Target, a polyhydroxyalkanoic acid system protein from Thermotogae: MKELSVIIEHTLGIEEAIKRLNKKIEELKSEYEGKFALDSTWEDDSLRFRLKAAGMKTEGSVKFADSTVTLSGKLPLTLAAFRGRIESTLRAELLKVLCDCD

Starting nanobody, numbered sequentially along the chain: AVQLQASGGGFVQPGGSLRLSCAASGFRFRLYAMGWFRQAPGKEREFVSAIRGISDTTYYADSVKGRFTISRDNSKNTVYLQMNSLRAEDTATYYCAASNSQNANVDDFKYWGQGTQVTVSS

Predicted starting complex, target first:
Amino acid sequence: MKELSVIIEHTLGIEEAIKRLNKKIEELKSEYEGKFALDSTWEDDSLRFRLKAAGMKTEGSVKFADSTVTLSGKLPLTLAAFRGRIESTLRAELLKVLCDCD
Amino acid sequence: AVQLQASGGGFVQPGGSLRLSCAASGFRFRLYAMGWFRQAPGKEREFVSAIRGISDTTYYADSVKGRFTISRDNSKNTVYLQMNSLRAEDTATYYCAASNSQNANVDDFKYWGQGTQVTVSS
């Protein structure tokens, strides 16, 4: 298992960051219904998750704070060589969600 | 520690109304799903209503749809159950419950209060 970590700074405050990420997750569940399974639970300001998609399983957490969101996870061995690209893609997508822009 | 304190039960005539309250502490209230369950003597506990965290999506058992309304006030860490058009079969101990699961089904409620008695009788 290869660990990854993505930290995004934002100016939204913790409550708005949670709201936006939750909305994005619900949109993805609707758009890709039946294509993945996501189990997640709250522990304080951290959302722990297990994701099953495309025959692969991964787990991690998202920690929310007033000016940051931290995504941590473990990559299966089949994806370990692509860690850098996966992190870059996740960073770009999280920046879009957490951007205080149009 | 998670704490749930239900109140507002009482005696009411058929057709009457009651409003139950459940004060919560020990967790980020806005993030958790909240629910109401009830148990009459000699029967299994049954689902009444739930409200999701964040989205506030609501769910009702068929037996209470149109008569009961669940709501939450995140500023007071409190969930409510407005019960209208009460019937004798609504007589039960009503329990407040909470779940930290984003995928919460009726089986995912792991935190429970002590309940409040509702008695509907002429």

Every structure and binding effect described here is a computational prediction, not a measurement.

What does L31E/Y32H/N103R do to the starting design, the first baseline? In the binder's CDR1, L31 rests on target I18 and W42, and Y32 grazes W42. In CDR3, N103 hydrogen-bonds to target K29, D39 and the L38 backbone.

Prediction: The variant is far less likely to bind, by the model, and has no reliable pose. Placing a charge against a hydrophobic patch is a plausible cost, but the three edits cannot be separated.

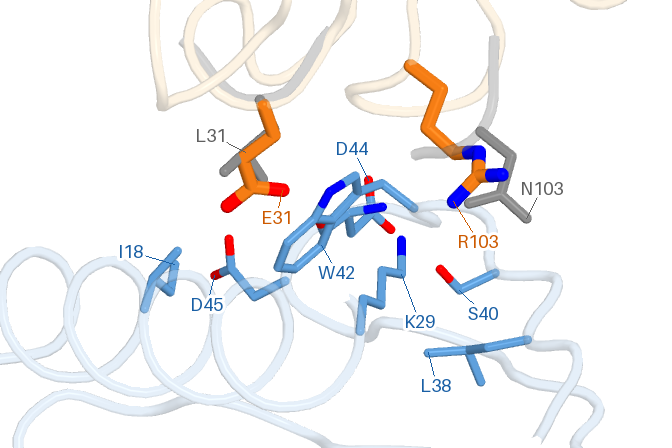
N103R and L31E overlaid on the baseline pose, with old side chains gray, new ones orange and target residues, including I18, K29 and W42, blue. Each close-up shows one of several predicted models, with close polar atoms joined by dashes; a bond that most other predictions lack is treated as absent in the text.

What about Y32S alone, at a CDR1 position that only brushes target W42?

Prediction: The modelled interface deteriorates sharply, leaving no dependable pose. So light a contact does not explain the loss; the aromatic ring may instead support the binder's own loops.

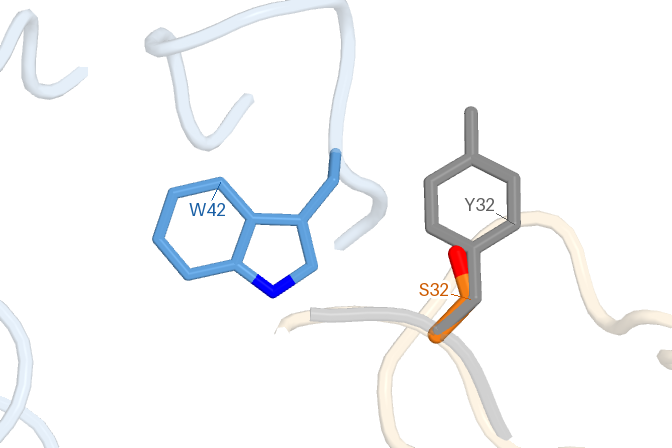
Y32S overlaid on the baseline pose beside target W42.

How does N100T fare in CDR3? N100 lies against target W42 and hydrogen-bonds to that residue's backbone through both its own backbone and its side chain.

Prediction: The edit is predicted to impair binding severely, and the binder's placement becomes uncertain. Threonine is polar too, but probably cannot reach the target backbone as the longer asparagine does.

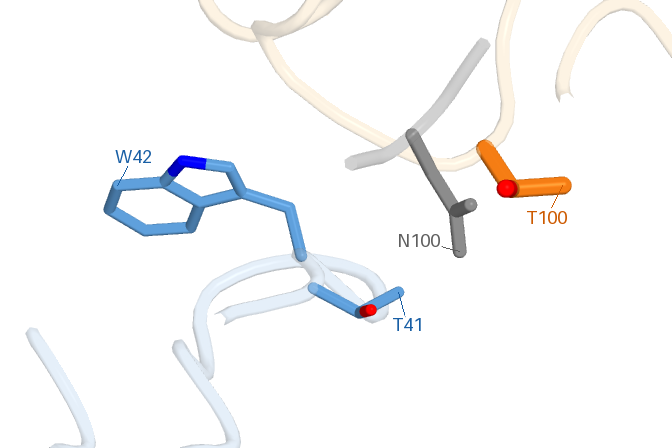
N100T with target T41 and W42.

What follows from R28Y, where the CDR1 arginine forms salt bridges with target E15 and D45?

Prediction: This variant is inferior by the score, with no trustworthy pose. A neutral tyrosine cannot pair its charge with these acids, which likely accounts for the loss.

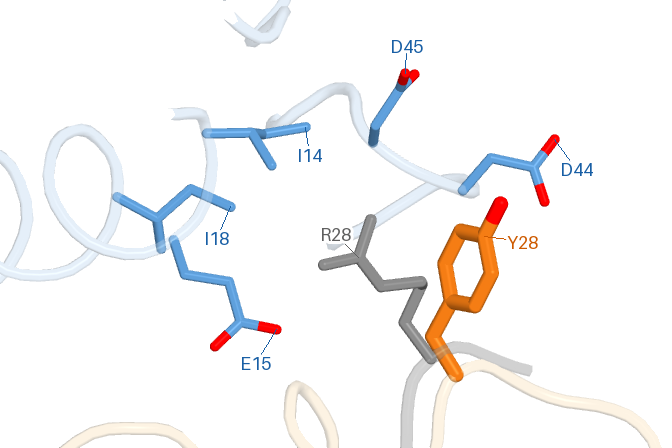
R28Y near target E15, D44 and D45.

What happens with Q102Y? This CDR3 glutamine hydrogen-bonds to target N22 and W42, sits against S40 and W42, and pairs backbones with S40.

Prediction: By the model, binding becomes much less likely, and no clear pose emerges. A rigid ring may be too bulky for the space between the target's helix and strand.

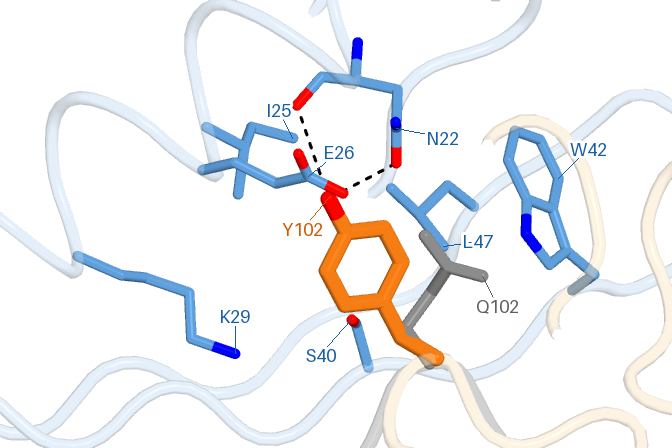
Q102Y among target N22, I25, S40 and W42.

And I54D, which changes a CDR2 residue nestled against target I18, N22 and W42?

Prediction: The variant is far inferior by the score and cannot be placed with confidence. Aspartate would probably have to shed water in a largely nonpolar spot, with little in return.

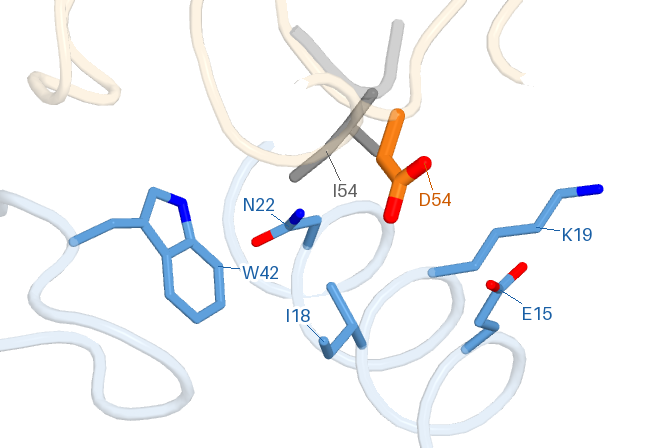
I54D facing target I18, N22 and W42.

How does R30H/L31F/N103V compare? Binder R30 forms a salt bridge with target E15, L31 contacts target I18 and W42, and N103 hydrogen-bonds to target K29, D39 and the L38 backbone.

Prediction: Together the edits are predicted to impair binding greatly, and the pose is unresolved. Valine cannot make the side-chain hydrogen bonds and phenylalanine may crowd its patch, though no single edit can be blamed.

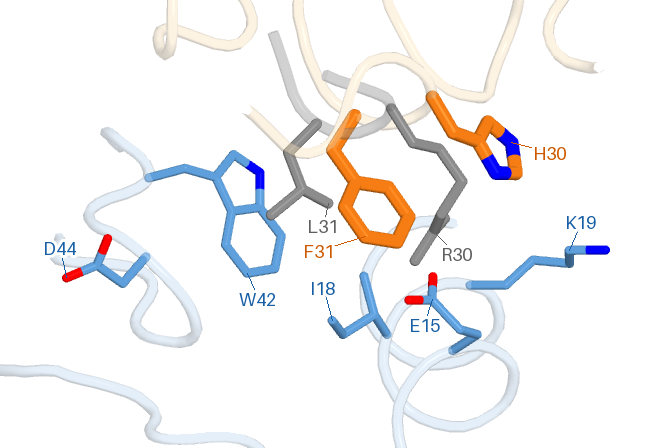
L31F and R30H near target E15, I18 and W42.

What is the effect of S101P, at a CDR3 serine that skims target S40 and T41?

Prediction: The modelled interface deteriorates badly, without a reliable pose. Both neighbouring binder residues make backbone hydrogen bonds to the target strand, so proline may distort the stretch that aligns them.

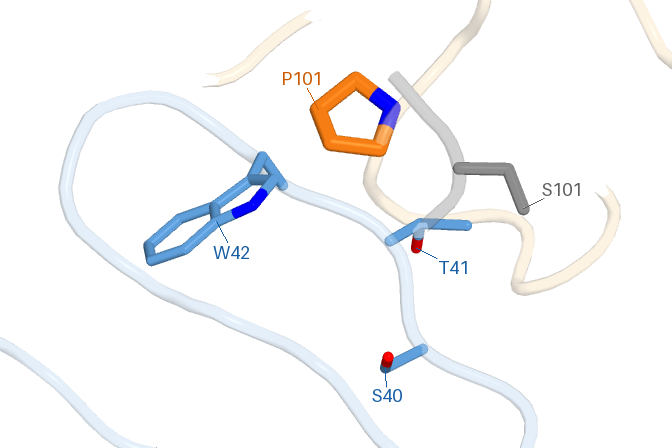
S101P overlaid on the baseline pose along target S40, T41 and W42.

What comes of R52K, at a CDR2 arginine with no lasting target contact?

Prediction: The edit is predicted to improve binding and enters the baseline. K52 forms a salt bridge with target E26, perhaps because the shorter side chain positions its charge better. Binder Q102 gains a hydrogen bond to target K29 and contact with L47, but loses its hydrogen bond to W42. Binder N103 loses its bonds to target K29 and L38.

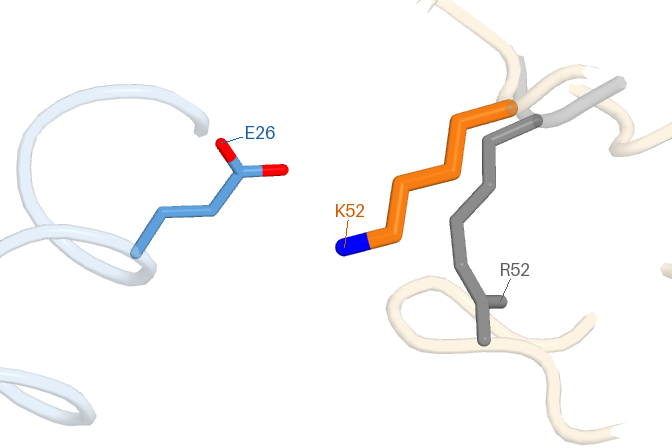
R52K with target E26.

With K52 in place, what does D56G do to a CDR2 position that has no consistent target partner?

Prediction: By the score, the variant is far inferior, and its pose is uncertain. Target contacts offer no explanation, although glycine might loosen the loop.

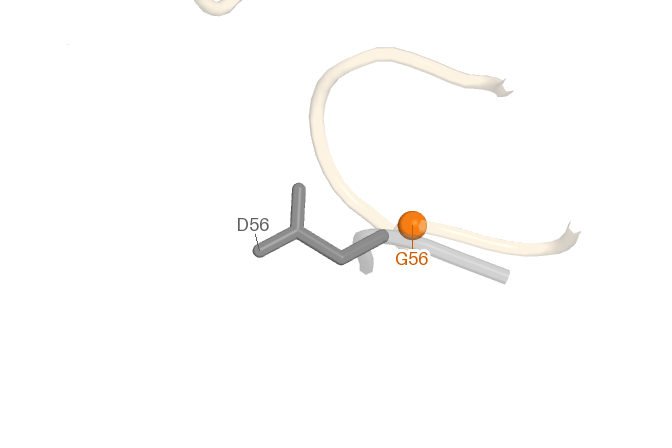
D56G, with no target residue near enough to be drawn.

What about S55R/N100G/S101V? Binder S55 grazes target E26, S101 brushes target S40 and T41, and N100 rests on target T41 while bonding to the W42 backbone.

Prediction: The model finds this variant much less likely to bind and gives it no firm placement. Losing the asparagine side chain is a reasonable suspect, given N100T, but the other edits may contribute.

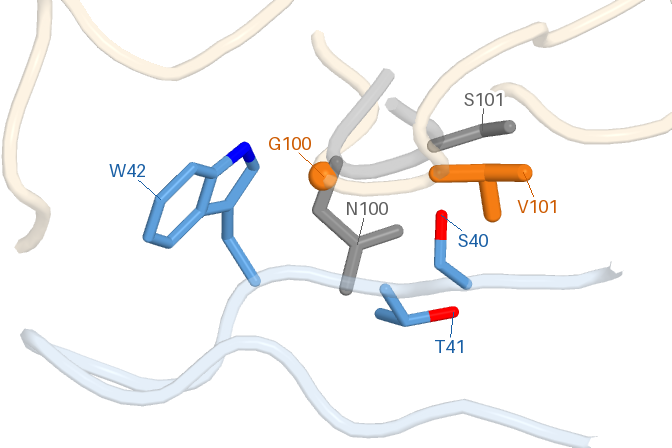
N100G and S101V beside target S40, T41 and W42.

How does R30F fare, replacing a CDR1 arginine that forms a salt bridge with target E15?

Prediction: The modelled interface improves, and F30 joins K52 in the baseline. The ring lies against target E15, I18 and K19, suggesting that this helix offers useful nonpolar surface, including the carbon stems of its charged residues. Binder N100 and Q102 gain packing on target W42, and N103 bonds to target D39, while Q102 lets go of target K29 and L47.

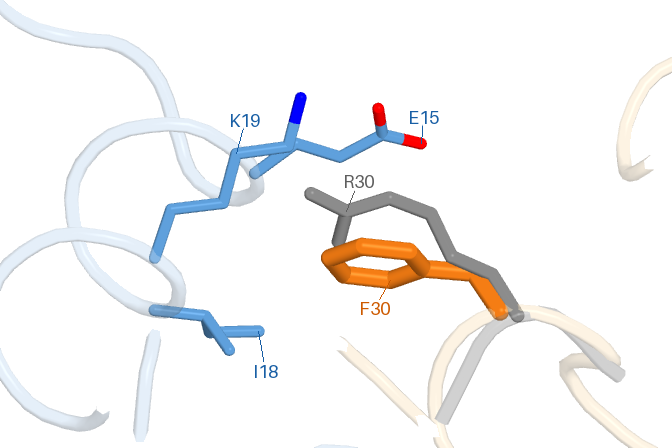
R30F against target E15, I18 and K19.

What does I54Y/S55N/S101M bring? Binder I54 fits against target I18, K19, N22 and W42, while S55 lightly meets target N22, and S101 target S40 and T41.

Prediction: The combination is predicted to impair binding heavily. Y54 keeps contact with target N22 and hydrogen-bonds to E26, but leaves I18, K19 and W42. Binder N55 has no stable contact, and M101 stays peripheral. N100 also loses its packing on target W42, and N103 its bond to target D39. The lost hydrophobic contact probably outweighs the new bond.

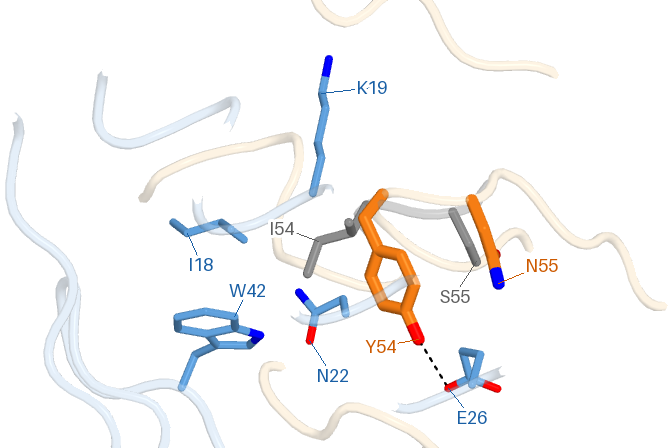
I54Y and S55N near target I18, N22, E26 and W42.

What results from Y32W/S99T/Q102M? Binder Y32 grazes target W42, S99 in CDR3 has no regular contact, and Q102 lies on target S40 and W42, pairing backbones with S40.

Prediction: The variant is superior by the score, so all three edits pass into the baseline. M102 keeps the backbone bond and settles against target I25, S40 and L47, while binder W32 and T99 touch no more than their predecessors. N100 gains contact with target T41, N103 regains its bonds to target K29 and L38, and F30 loses target I18. Flexible, nonpolar methionine may fit where tyrosine could not, but its contribution is not isolated.

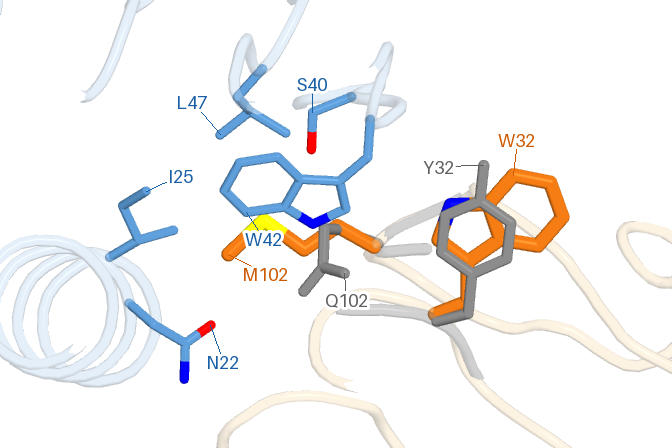
Q102M and Y32W with target I25, S40, W42 and L47.

What if D108R reverses the charge of a CDR3 residue that has no persistent target contact?

Prediction: Predicted binding is essentially unchanged, and the baseline keeps D108. R108 does form a salt bridge with target D39, but the cost of ordering and desolvating the pair may cancel the benefit.

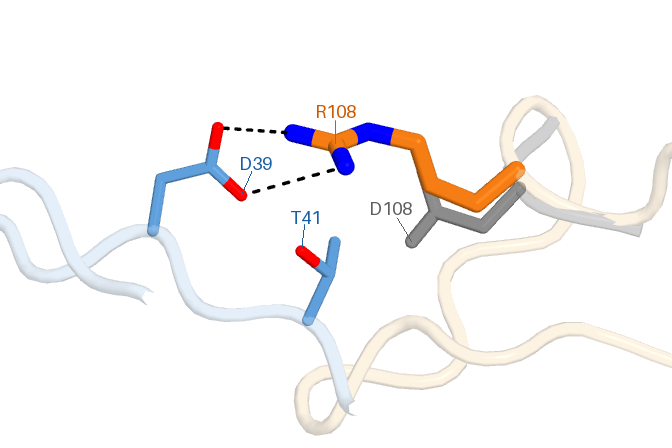
D108R near target D39 and T41.

How does S55I/N100L/S101R turn out? Binder S55 skims target N22, and S101 target S40 and T41. N100 rests on target T41 and W42 and bonds to the W42 backbone.

Prediction: The modelled interface deteriorates greatly. L100 retains the backbone pairing and packing with target W42, but not the side-chain hydrogen bond. R101 forms a salt bridge with target D39, and binder I55 remains marginal. Binder F27 reaches target D44 and D45, F30 shifts from target K19 to I18, and M102 leaves target I25. The added contacts apparently cannot replace the lost ones.

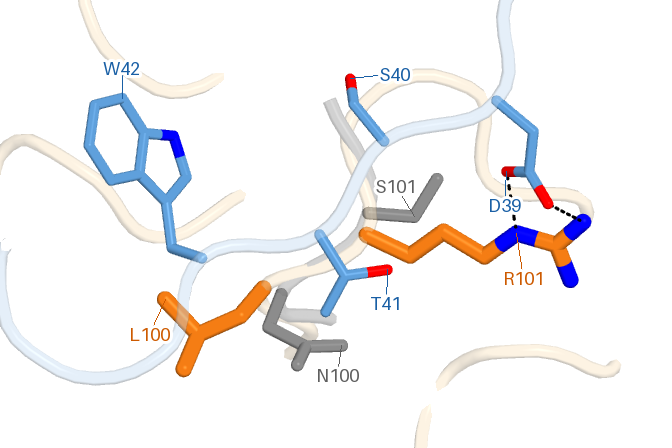
N100L and S101R along target D39, S40, T41 and W42.

And N100F alone, replacing the same asparagine on target T41 and W42?

Prediction: Binding is far less likely, by the model. F100 still pairs backbones with target W42 and lies against it, but has no side-chain hydrogen bond. M102 loses target I25, and N103 trades its bond with target K29 for one to the S40 backbone. Nonpolar bulk seems a poor substitute for the amide.

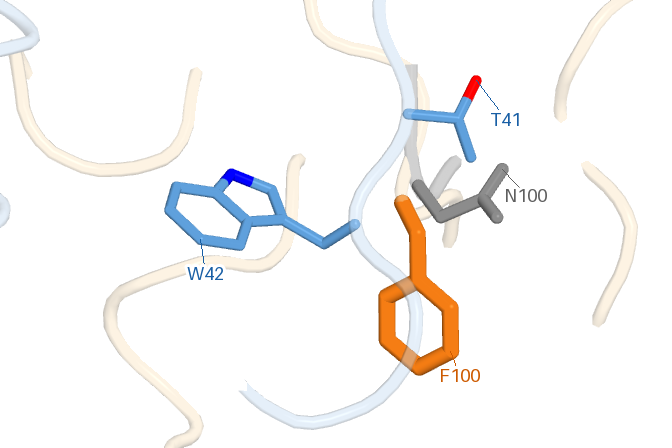
N100F beside target T41 and W42.

What does W32F/N100V/N103D change? Binder W32 brushes target W42, N100 holds target T41 and W42, and N103 hydrogen-bonds to target K29 and the L38 backbone.

Prediction: The result is greatly inferior by the score. D103 forms a salt bridge with target K29 but loses the L38 bond. V100 keeps only the backbone pairing and contact with target T41, and F32 has no steady partner. F30 and M102 lose target K19 and I25, respectively. The missing amide at position 100 is again a likely contributor.

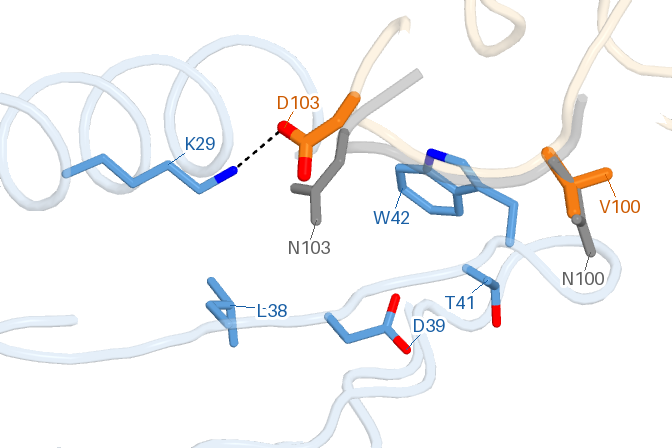
N100V and N103D near target K29, L38, T41 and W42.

What happens with F30H/L31F/N100Y? Binder F30 leans on target K19, L31 on target I18 and W42, and N100 on target T41 and W42, with hydrogen bonds to the W42 backbone.

Prediction: These edits are predicted to impair binding severely, and no credible pose remains. The aromatic at position 100 could be enough, as N100F suggests, so the effects of the CDR1 edits are unknown.

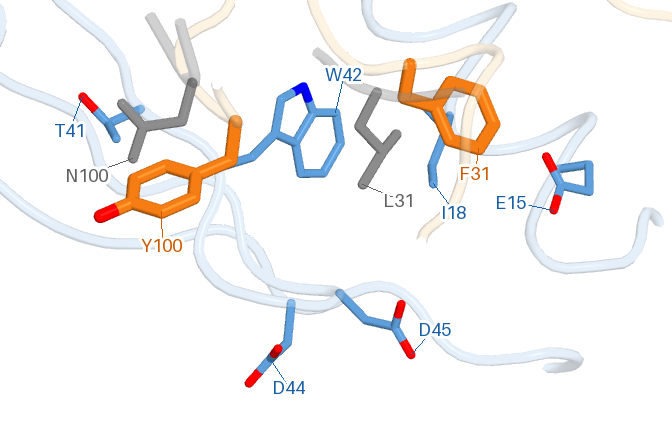
L31F and N100Y near target I18, T41 and W42.

The best design overall carries R30F/Y32W/R52K/S99T/Q102M and is far superior to the start by the score, with a confidently modelled interface: AVQLQASGGGFVQPGGSLRLSCAASGFRFFLWAMGWFRQAPGKEREFVSAIKGISDTTYYADSVKGRFTISRDNSKNTVYLQMNSLRAEDTATYYCAATNSMNANVDDFKYWGQGTQVTVSS

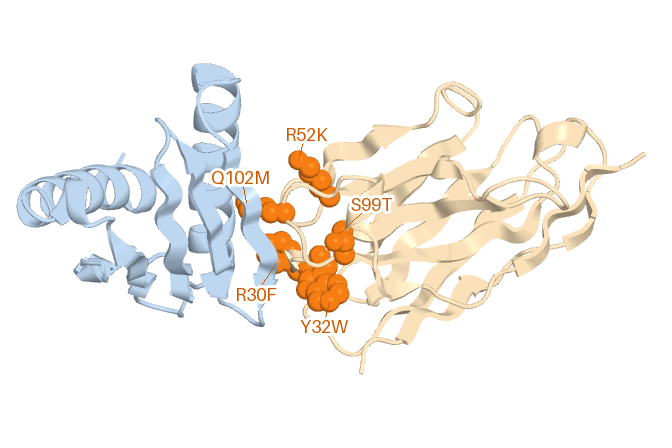
The final complex, with the target pale blue, the binder pale orange and side chains that differ from the start as orange spheres.

What does this target want from a binder? The predictions favor a CDR3 that pairs its backbone with the target strand at S40 and W42. Asparagine is preferred at binder position 100, where its side chain also bonds to the target backbone; every variant replacing it fares far worse. The best design has methionine at 102, reaching target I25 and L47, and asparagine at 103, bonding to target K29 and L38, although neither is tested in isolation.

They also favor nonpolar side chains along the target helix and W42: binder L31 and I54 on target I18 and W42, and F30 on target K19. Positive charges flank this patch, with binder R28 meeting target D45 and K52 meeting target E26.

The predictions argue against an acid at binder position 54, tyrosine at 28 or 102, and giving up established contacts for a new salt bridge. Positions with little or no target contact need care too: serine at 32, glycine at 56 and proline at 101 are each strongly disfavored, possibly because they disturb the shape of the loops.